# Fitting a helical minibinder to a DUF4428 protein

How can a helical binder grip a surface made largely of loops and strands? This site, on a DUF4428 domain-containing protein from *Secundilactobacillus collinoides*, mixes oily side chains with exposed backbone and charged groups, so a partner must balance packing against polar chemistry.

Target sequence: MAFCPIDRTRIGVLSFWKVKDGVICNTCGRKIGLIHGIDDAEEIARSYTVDELKELVSNHQQVSRKHAKVQYS

Starting binder: SQVNRVLNALDLVETAILRNARTRRDTIRIVVAAHRDFVRQGRGLRIRPAIVRIVNAHFRAVRRAARRGRASRRTVRRMFRRARRRVDRVRNQ

Modelled complex:
């Protein structure tokens, strides 16, 4: 079965998040603000890669919507 | 929604079979574990009985096909596609 690439926990078949390039467990999702039943949560999760989410978990940061582009110059 | 959660579960299991099963024993192991997870977690989530019946029948059919050496990649994809369609139809009932 699948294991979470962030914390290596076994992924439950009814309790996980699809992200841009894989899946993560519900526990890691909750740490970064992904909560099932909130309107945009699935869309937000799909906008992040596993590597980005590892960084958020490590830094105790929360996901946010990526629909607005911010350019740095 | 329950339907979306179950559709995602079916996708996860199909992917696990297609990426990780090298033998029919691997397919059986994955399906048995997935079926146990579905039953346990589905009870806590109070998954609708119509969905439970579809998914239980599906996992049993995949297990049977694997035991008989008939769970080719094409057959697995077809069986999971059919199961997803059946679950999705419950959404409109």
């Amino acid at each position: 079965m699948a294991f979470c690439p962030i914390d290596r926990t076994r992924i439950g078949v009814l309790s996980f998040w699809k992200v841009k390039d894989g899946v993560i467990c519900n526990t890691c999702g909750r740490k970064i603000g992904l909560i099932h039943g909130i309107d945009d949560a699935e869309e937000i999760a799909r906008s992040y890669t596993v590597d980005e989410l590892k960084e958020l978990v490590s830094n105790h940061q929360q996901v946010s919507r990526k629909h607005a582009k911010v350019q740095y110059s | 929604s329950q339907v979306n959660r179950v559709l995602n579960a079916l996708d996860l299991v199909e992917t696990a079979i297609l990426r990780n099963a090298r033998t029919r024993r691997d397919t059986i192991r994955i399906v048995v574990a997935a079926h146990r997870d579905f039953v346990r977690q589905g009870r806590g989530l109070r998954i609708r009985p119509a969905i439970v019946r579809i998914v239980n029948a599906h996992f049993r059919a995949v297990r049977r096909a694997a035991r008989r050496g008939r769970a080719s990649r094409r057959t697995v994809r077809r069986m999971f596609r059919r199961a997803r369609r059946r679950v999705d139809r419950v959404r409109n009932q």

All structures and binding outcomes here are computational estimates, and none has been measured.

Each variant is compared with the template, the best design so far. Edits are always in the binder, whose first helix holds the edited positions up to 20 and whose second holds the rest.

## Variant 1

Ala9 rests on target Val13, while Gln41 lies against target Gly12 and Leu14 and hydrogen-bonds to the Leu14 backbone. What follows from Ala9Gln and Gln41Met?

Predicted affinity is much lower, and no reliable pose emerges. Glutamine may crowd position 9, and methionine cannot form the hydrogen bond, but the two effects cannot be separated.

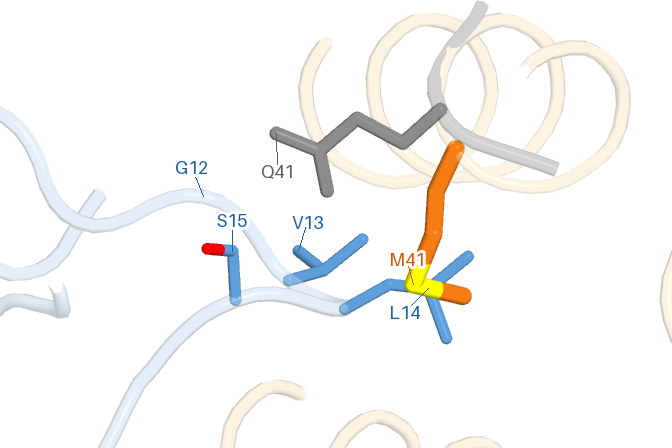
Gln41Met, laid onto the template's pose near target Gly12 to Ser15, with the old side chain gray, the new one orange and target residues blue. Throughout, dashed lines are the polar contacts of just the one model drawn; the discussion ignores those that don't recur across predictions.

## Variant 2

Asp11 forms a salt bridge with target Lys18, and Ala34 only grazes target Met1 and Val13. How do Asp11Glu and Ala34Tyr fare?

They bring a predicted gain, and this becomes the template. Glu11 keeps the bridge, while Tyr34 packs against Met1 and Val13 and hydrogen-bonds to the target's Ala2 backbone. The ring plausibly fills unused space, though the longer acid may also contribute.

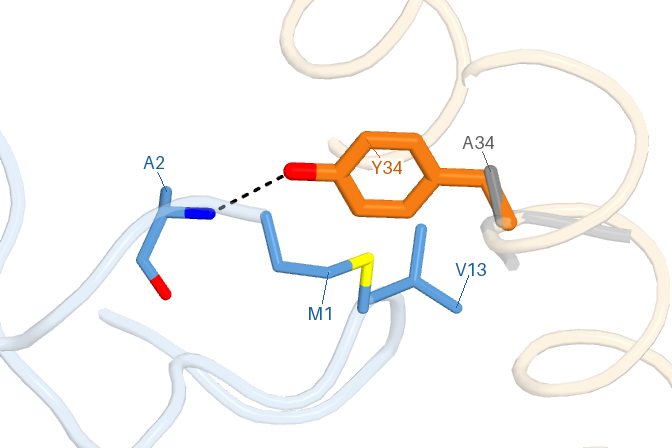
Ala34Tyr with target Met1, Ala2 and Val13.

## Variant 3

Asp37 pairs with target Arg10 and engages target Val13 through packing and a backbone hydrogen bond. Gly42 just brushes target Leu14. What about Asp37Glu with Gly42Ser?

The pair is predicted to weaken binding. Glu37 keeps the salt bridge and packing but loses the hydrogen bond, a possible cost, and Ser42 adds no real contact.

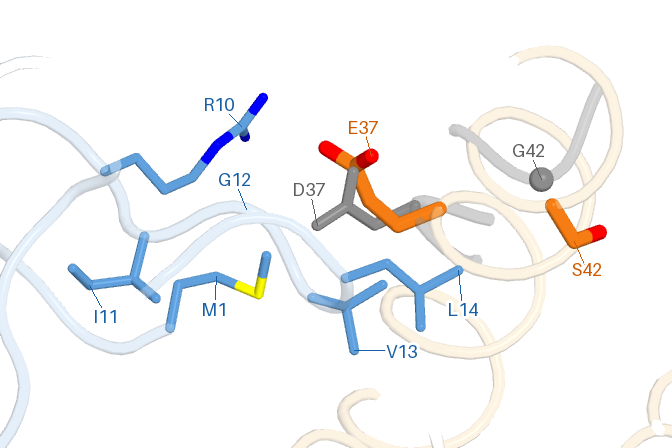
Asp37Glu and Gly42Ser with target Met1 and Arg10 to Leu14.

## Variant 4

Leu12 nestles among target Val13, Phe16 and Val23, while Gly42 is barely in contact. What do Leu12Asn and Gly42Ile do?

The predicted loss is large. Asn12 retains only Phe16, and Ile42 still just grazes target Leu14. New contacts appear elsewhere, but the salt bridges to target Lys18 and Arg10 and the binder's Tyr34 hydrogen bond disappear. A polar amide probably suits this oily patch poorly.

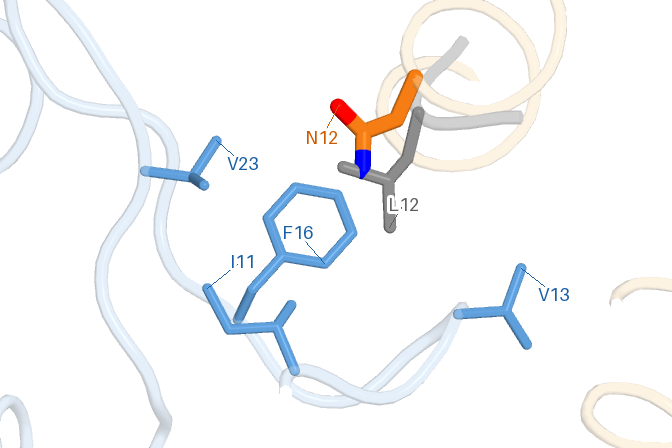
Leu12Asn with target Ile11, Val13, Phe16 and Val23.

## Variant 5

Glu11 pairs with target Lys18, and Phe38 leans on target Leu14. How does the binder respond to Glu11Ile and Phe38Tyr?

It is far inferior by the score. Tyr38 still meets Leu14, but Ile11 has no lasting target contact. The missing charge pair is the likelier cause, although the added hydroxyl could also matter.

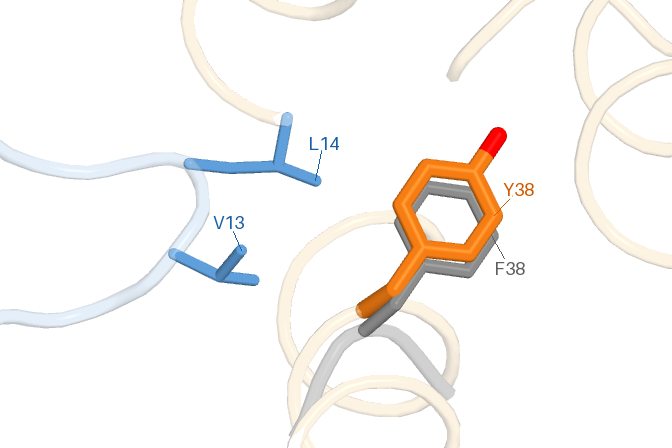
Phe38Tyr with target Val13 and Leu14.

## Variant 6

Ala9 touches target Val13. Tyr34 covers target Met1 and Val13 and bonds to the Ala2 backbone. Where do Ala9Val and Tyr34Phe lead?

Predicted affinity falls sharply, with no dependable pose. Phenylalanine lacks the hydrogen-bonding hydroxyl, and branched valine may be too bulky at position 9. Either could be responsible.

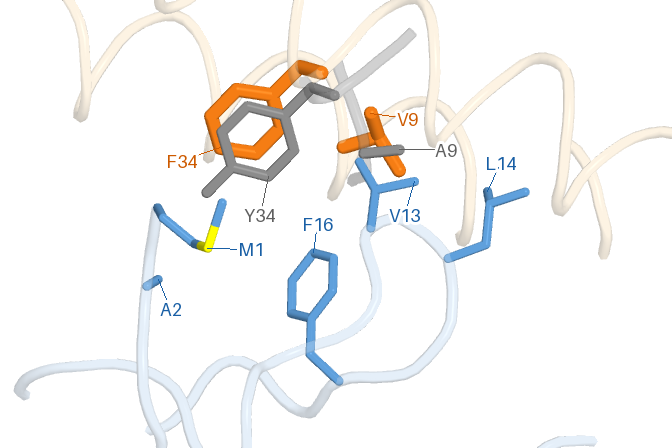
Ala9Val and Tyr34Phe with target Met1, Ala2, Val13, Leu14 and Phe16.

## Variant 7

Arg5 hydrogen-bonds to the target's Leu14 backbone and lies against its His36, while Asn8 touches target Phe16. What is the effect of Arg5Ile and Asn8Asp?

Predicted affinity is lower. Asp8 contacts Phe16 and target Lys18 without forming a salt bridge. Ile5 packs against Leu14, which apparently fails to replace arginine's hydrogen bond and reach.

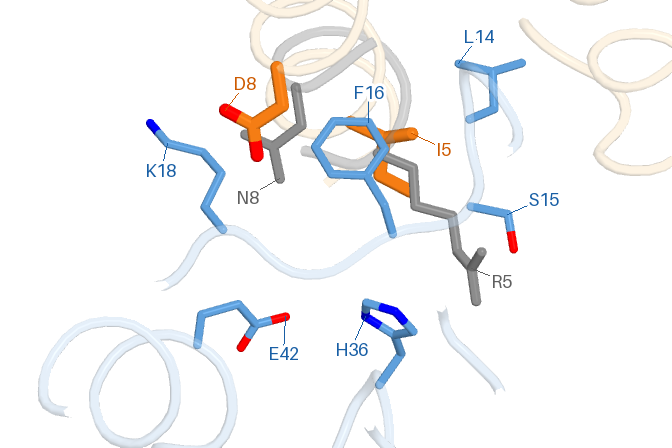
Arg5Ile and Asn8Asp with target Leu14, Ser15, Phe16, Lys18, His36 and Glu42.

## Variant 8

Glu11 bridges to target Lys18, and Tyr34 engages target Met1, Ala2 and Val13. How do Glu11Asp and Tyr34Gln compare?

The result is a predicted loss. Asp11 keeps its bridge, but Gln34 scarcely reaches Met1 and Val13 and makes no bond to Ala2. The binder's Asp37 also loses target Arg10. Since either acid pairs with Lys18, removing the ring seems the greater cost.

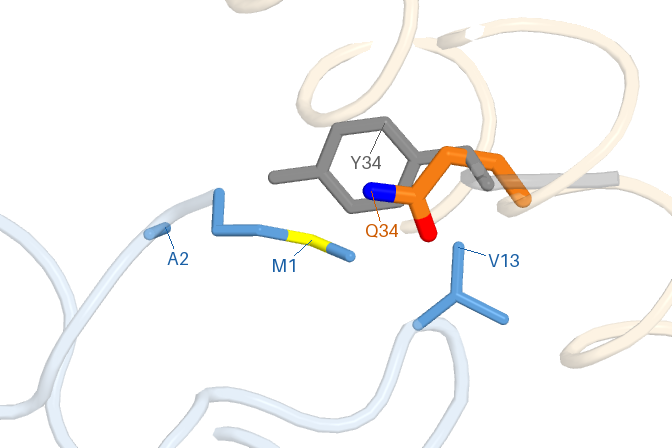
Tyr34Gln with target Met1, Ala2 and Val13.

## Variant 9

Leu12 contacts target Val13, Phe16 and Val23, and Asp37 engages target Arg10 and Val13. What happens with Leu12Thr and Asp37Lys?

The edits are predicted to weaken binding greatly, and the binder docks differently. Thr12 hydrogen-bonds to target Ser15, while Lys37 packs and hydrogen-bonds with target Leu14, Phe16 and His36. Reduced oily packing and a reversed charge near Arg10 may both disfavor the original pose.

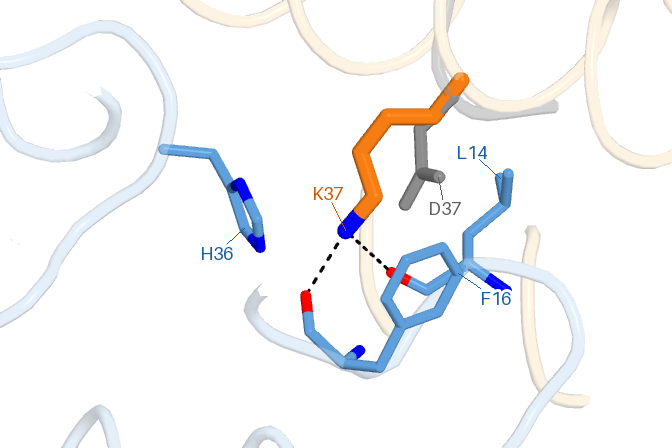
Asp37Lys with target Leu14, Phe16 and His36, the old binder laid onto the new pose.

## Variant 10

Glu11 pairs with target Lys18, while Gln41 sits against target Gly12 and Leu14. What comes of Glu11Pro and Gln41Arg?

This variant is greatly inferior by the score and has no trustworthy pose. Proline removes the charge and tends to disrupt helices, while arginine may be too long for its place or repelled by target Arg10.

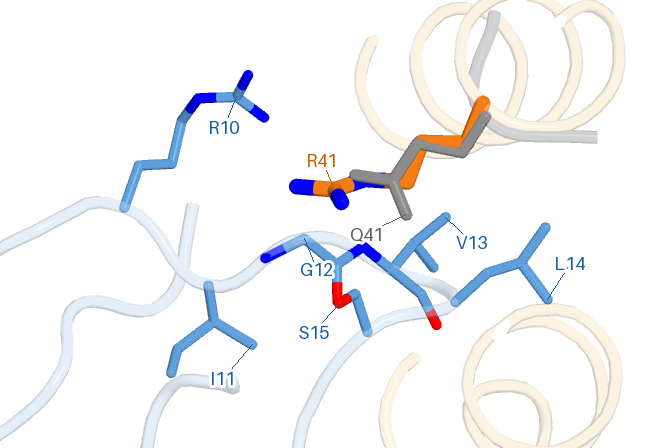
Gln41Arg, laid onto the template's pose near target Arg10 to Ser15.

## Variant 11

With Glu11 facing target Lys18 and Phe38 covering target Leu14, what do Glu11Arg and Phe38Leu bring?

They bring a steep predicted loss and an uncertain pose. Arginine presumably turns attraction to Lys18 into repulsion, and leucine may cover Leu14 less fully.

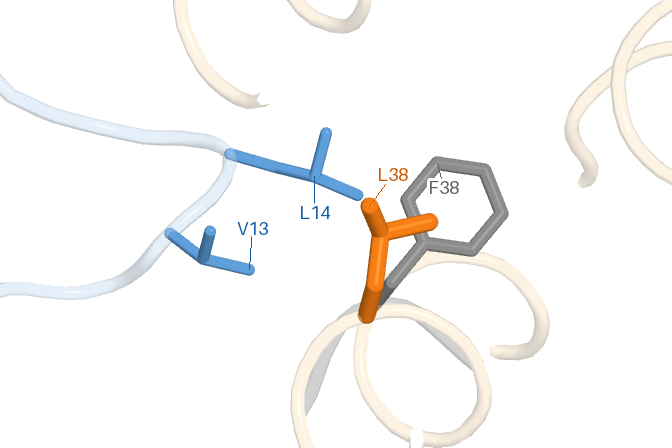
Phe38Leu with target Val13 and Leu14.

## Variant 12

Asn8 lies on target Phe16, and Gln41 contacts target Gly12 and Leu14. How do Asn8Gln and Gln41Trp perform?

Predicted affinity is far lower, and the model finds no convincing pose. Both side chains grow, and tryptophan in particular may be too bulky beside the target loop.

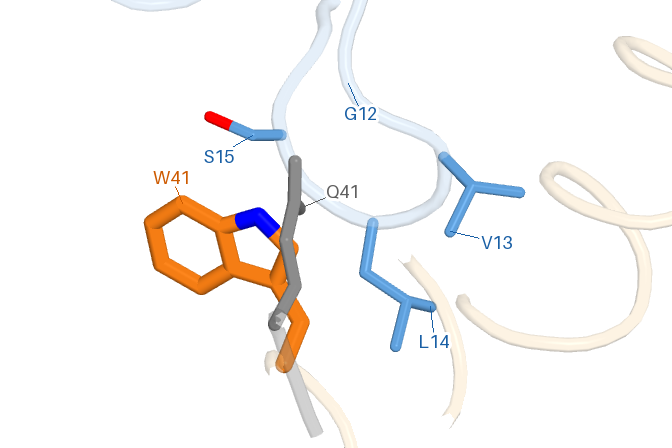
Gln41Trp with target Gly12 to Ser15.

## Variant 13

Asn20 has no lasting target contact, whereas Gln41 touches target Gly12 and Leu14 and bonds to the Leu14 backbone. What results from Asn20Asp and Gln41Ser?

The pair is predicted to strengthen binding and becomes the template. Asp20 hydrogen-bonds to the target's Met1 backbone, and Ser41 keeps only the packing on Leu14. The binder's Leu12 additionally reaches target Ala2 and Ile11.

Target Arg10 loses its bridge to the binder's Asp37 but also escapes the like charge of the binder's Arg40. The new hydrogen bond, a better fit allowed by serine, or both could explain the gain.

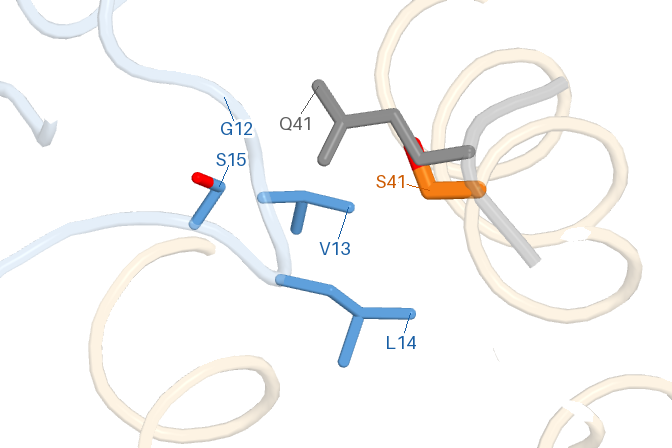
Gln41Ser with target Gly12 to Ser15.

## Variant 14

Ala9 and Asp37 both touch target Val13, and Asp37 also bonds to its backbone. What do Ala9Gly and Asp37Glu change?

Predicted affinity drops. Glu37 keeps those contacts and bridges to target Arg10, but Gly9 only skims target Val13 and Phe16. The binder's Leu12 loses target Ala2 and Val23, and its Asp20 bond disappears. Glycine may loosen both the packing and the helix.

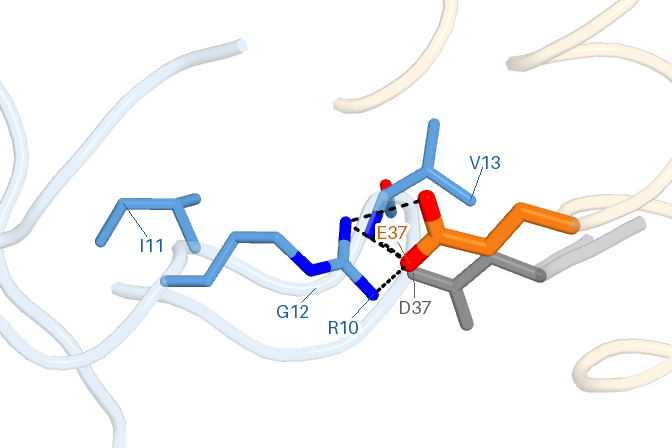
Asp37Glu with target Arg10 to Val13.

## Variant 15

Arg5 engages the target's Leu14 backbone and His36, and Tyr34 its Met1, Ala2 and Val13. What about Arg5Leu with Tyr34Val?

A large predicted loss follows. Leu5 packs against Leu14 and Val34 against Met1 and Val13, but both backbone hydrogen bonds vanish, and the binder's Ala33 leaves Met1. Oily contact alone seems a poor substitute.

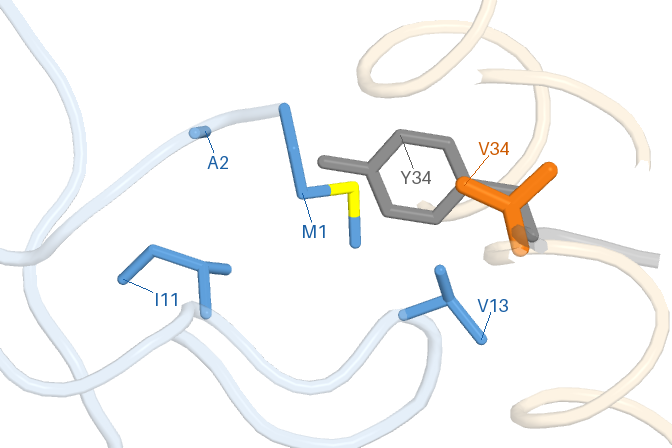
Tyr34Val with target Met1, Ala2, Ile11 and Val13.

## Variant 16

Ala16 makes no persistent target contact, while Asp37 packs and hydrogen-bonds with target Val13. How do Ala16Val and Asp37Glu fare?

Predicted affinity is about the same, so the template stays. Val16 reaches target Met1, the binder's Arg19 bonds to the Met1 backbone, and Glu37 adds target Arg10 and Gly12. However, the binder's Leu12 loses target Ala2, Val13 and Val23, so the changes may cancel.

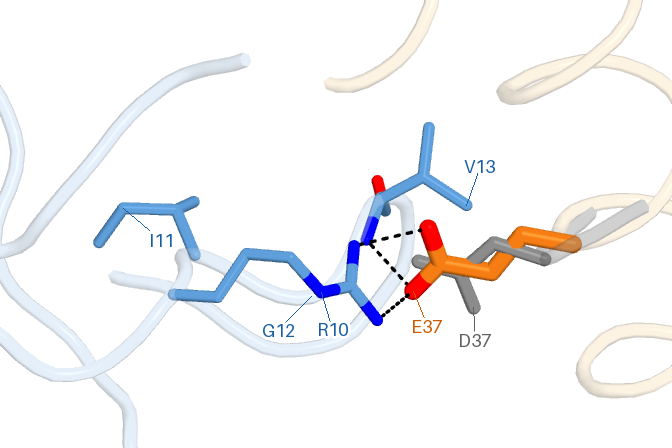
Asp37Glu with target Arg10 to Val13.

## Variant 17

Val6 barely meets target Leu14, while Tyr34 contacts target Met1, Ala2 and Val13. What follows from Val6Ile and Tyr34Val?

The variant is inferior by the score. Ile6 remains peripheral, and Val34 keeps only Met1. The binder's Leu12 trades target Ala2, Val13 and Val23 for Met1, suggesting that the tyrosine helps seat the wider interface.

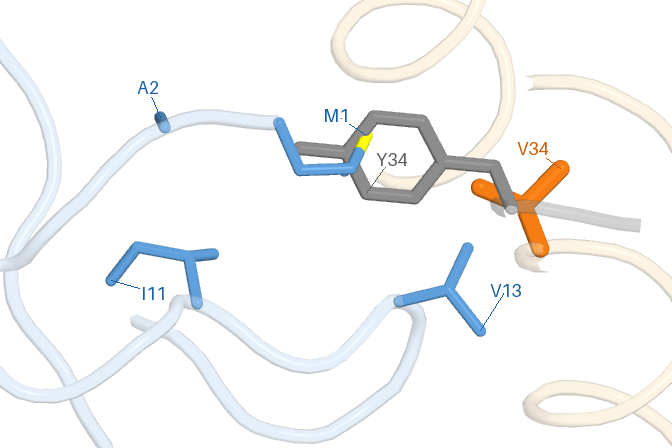
Tyr34Val with target Met1, Ala2, Ile11 and Val13.

## What the target wants

The best design is variant 13, which carries Asp11Glu, Asn20Asp, Ala34Tyr and Gln41Ser. Its predicted affinity is much higher than the starting binder's, and its interface is modelled with confidence.

Final binder: SQVNRVLNALELVETAILRDARTRRDTIRIVVAYHRDFVRSGRGLRIRPAIVRIVNAHFRAVRRAARRGRASRRTVRRMFRRARRRVDRVRNQ

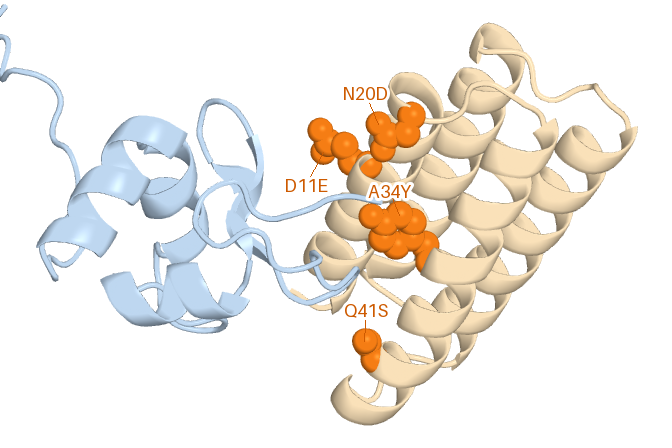
The final complex, with the target pale blue, the binder pale orange and side chains that differ from the start as orange spheres.

Because edits came in pairs, the preference at any one position is an inference. The predictions favor a hydrophobic center: the binder's Leu12 among target Ala2, Ile11, Val13, Phe16 and Val23, its small Ala9 against Val13, and its Phe38 and Leu45 against target Leu14. Tyrosine suits position 34, apparently by combining a broad ring with a bond to the target's Ala2 backbone.

Around that center, they favor an acid at binder position 11 for target Lys18, and Arg5, Asp20 and Asp37 to hydrogen-bond with the target backbone at Leu14, Met1 and Val13. Small serine suits position 41, and glutamate at 37 shows no net advantage.

They disfavor polar residues at binder position 12, purely oily ones at 5, long or bulky ones at 41, positive charge at 11 or 37, and the tested replacements for Ala9 and Tyr34.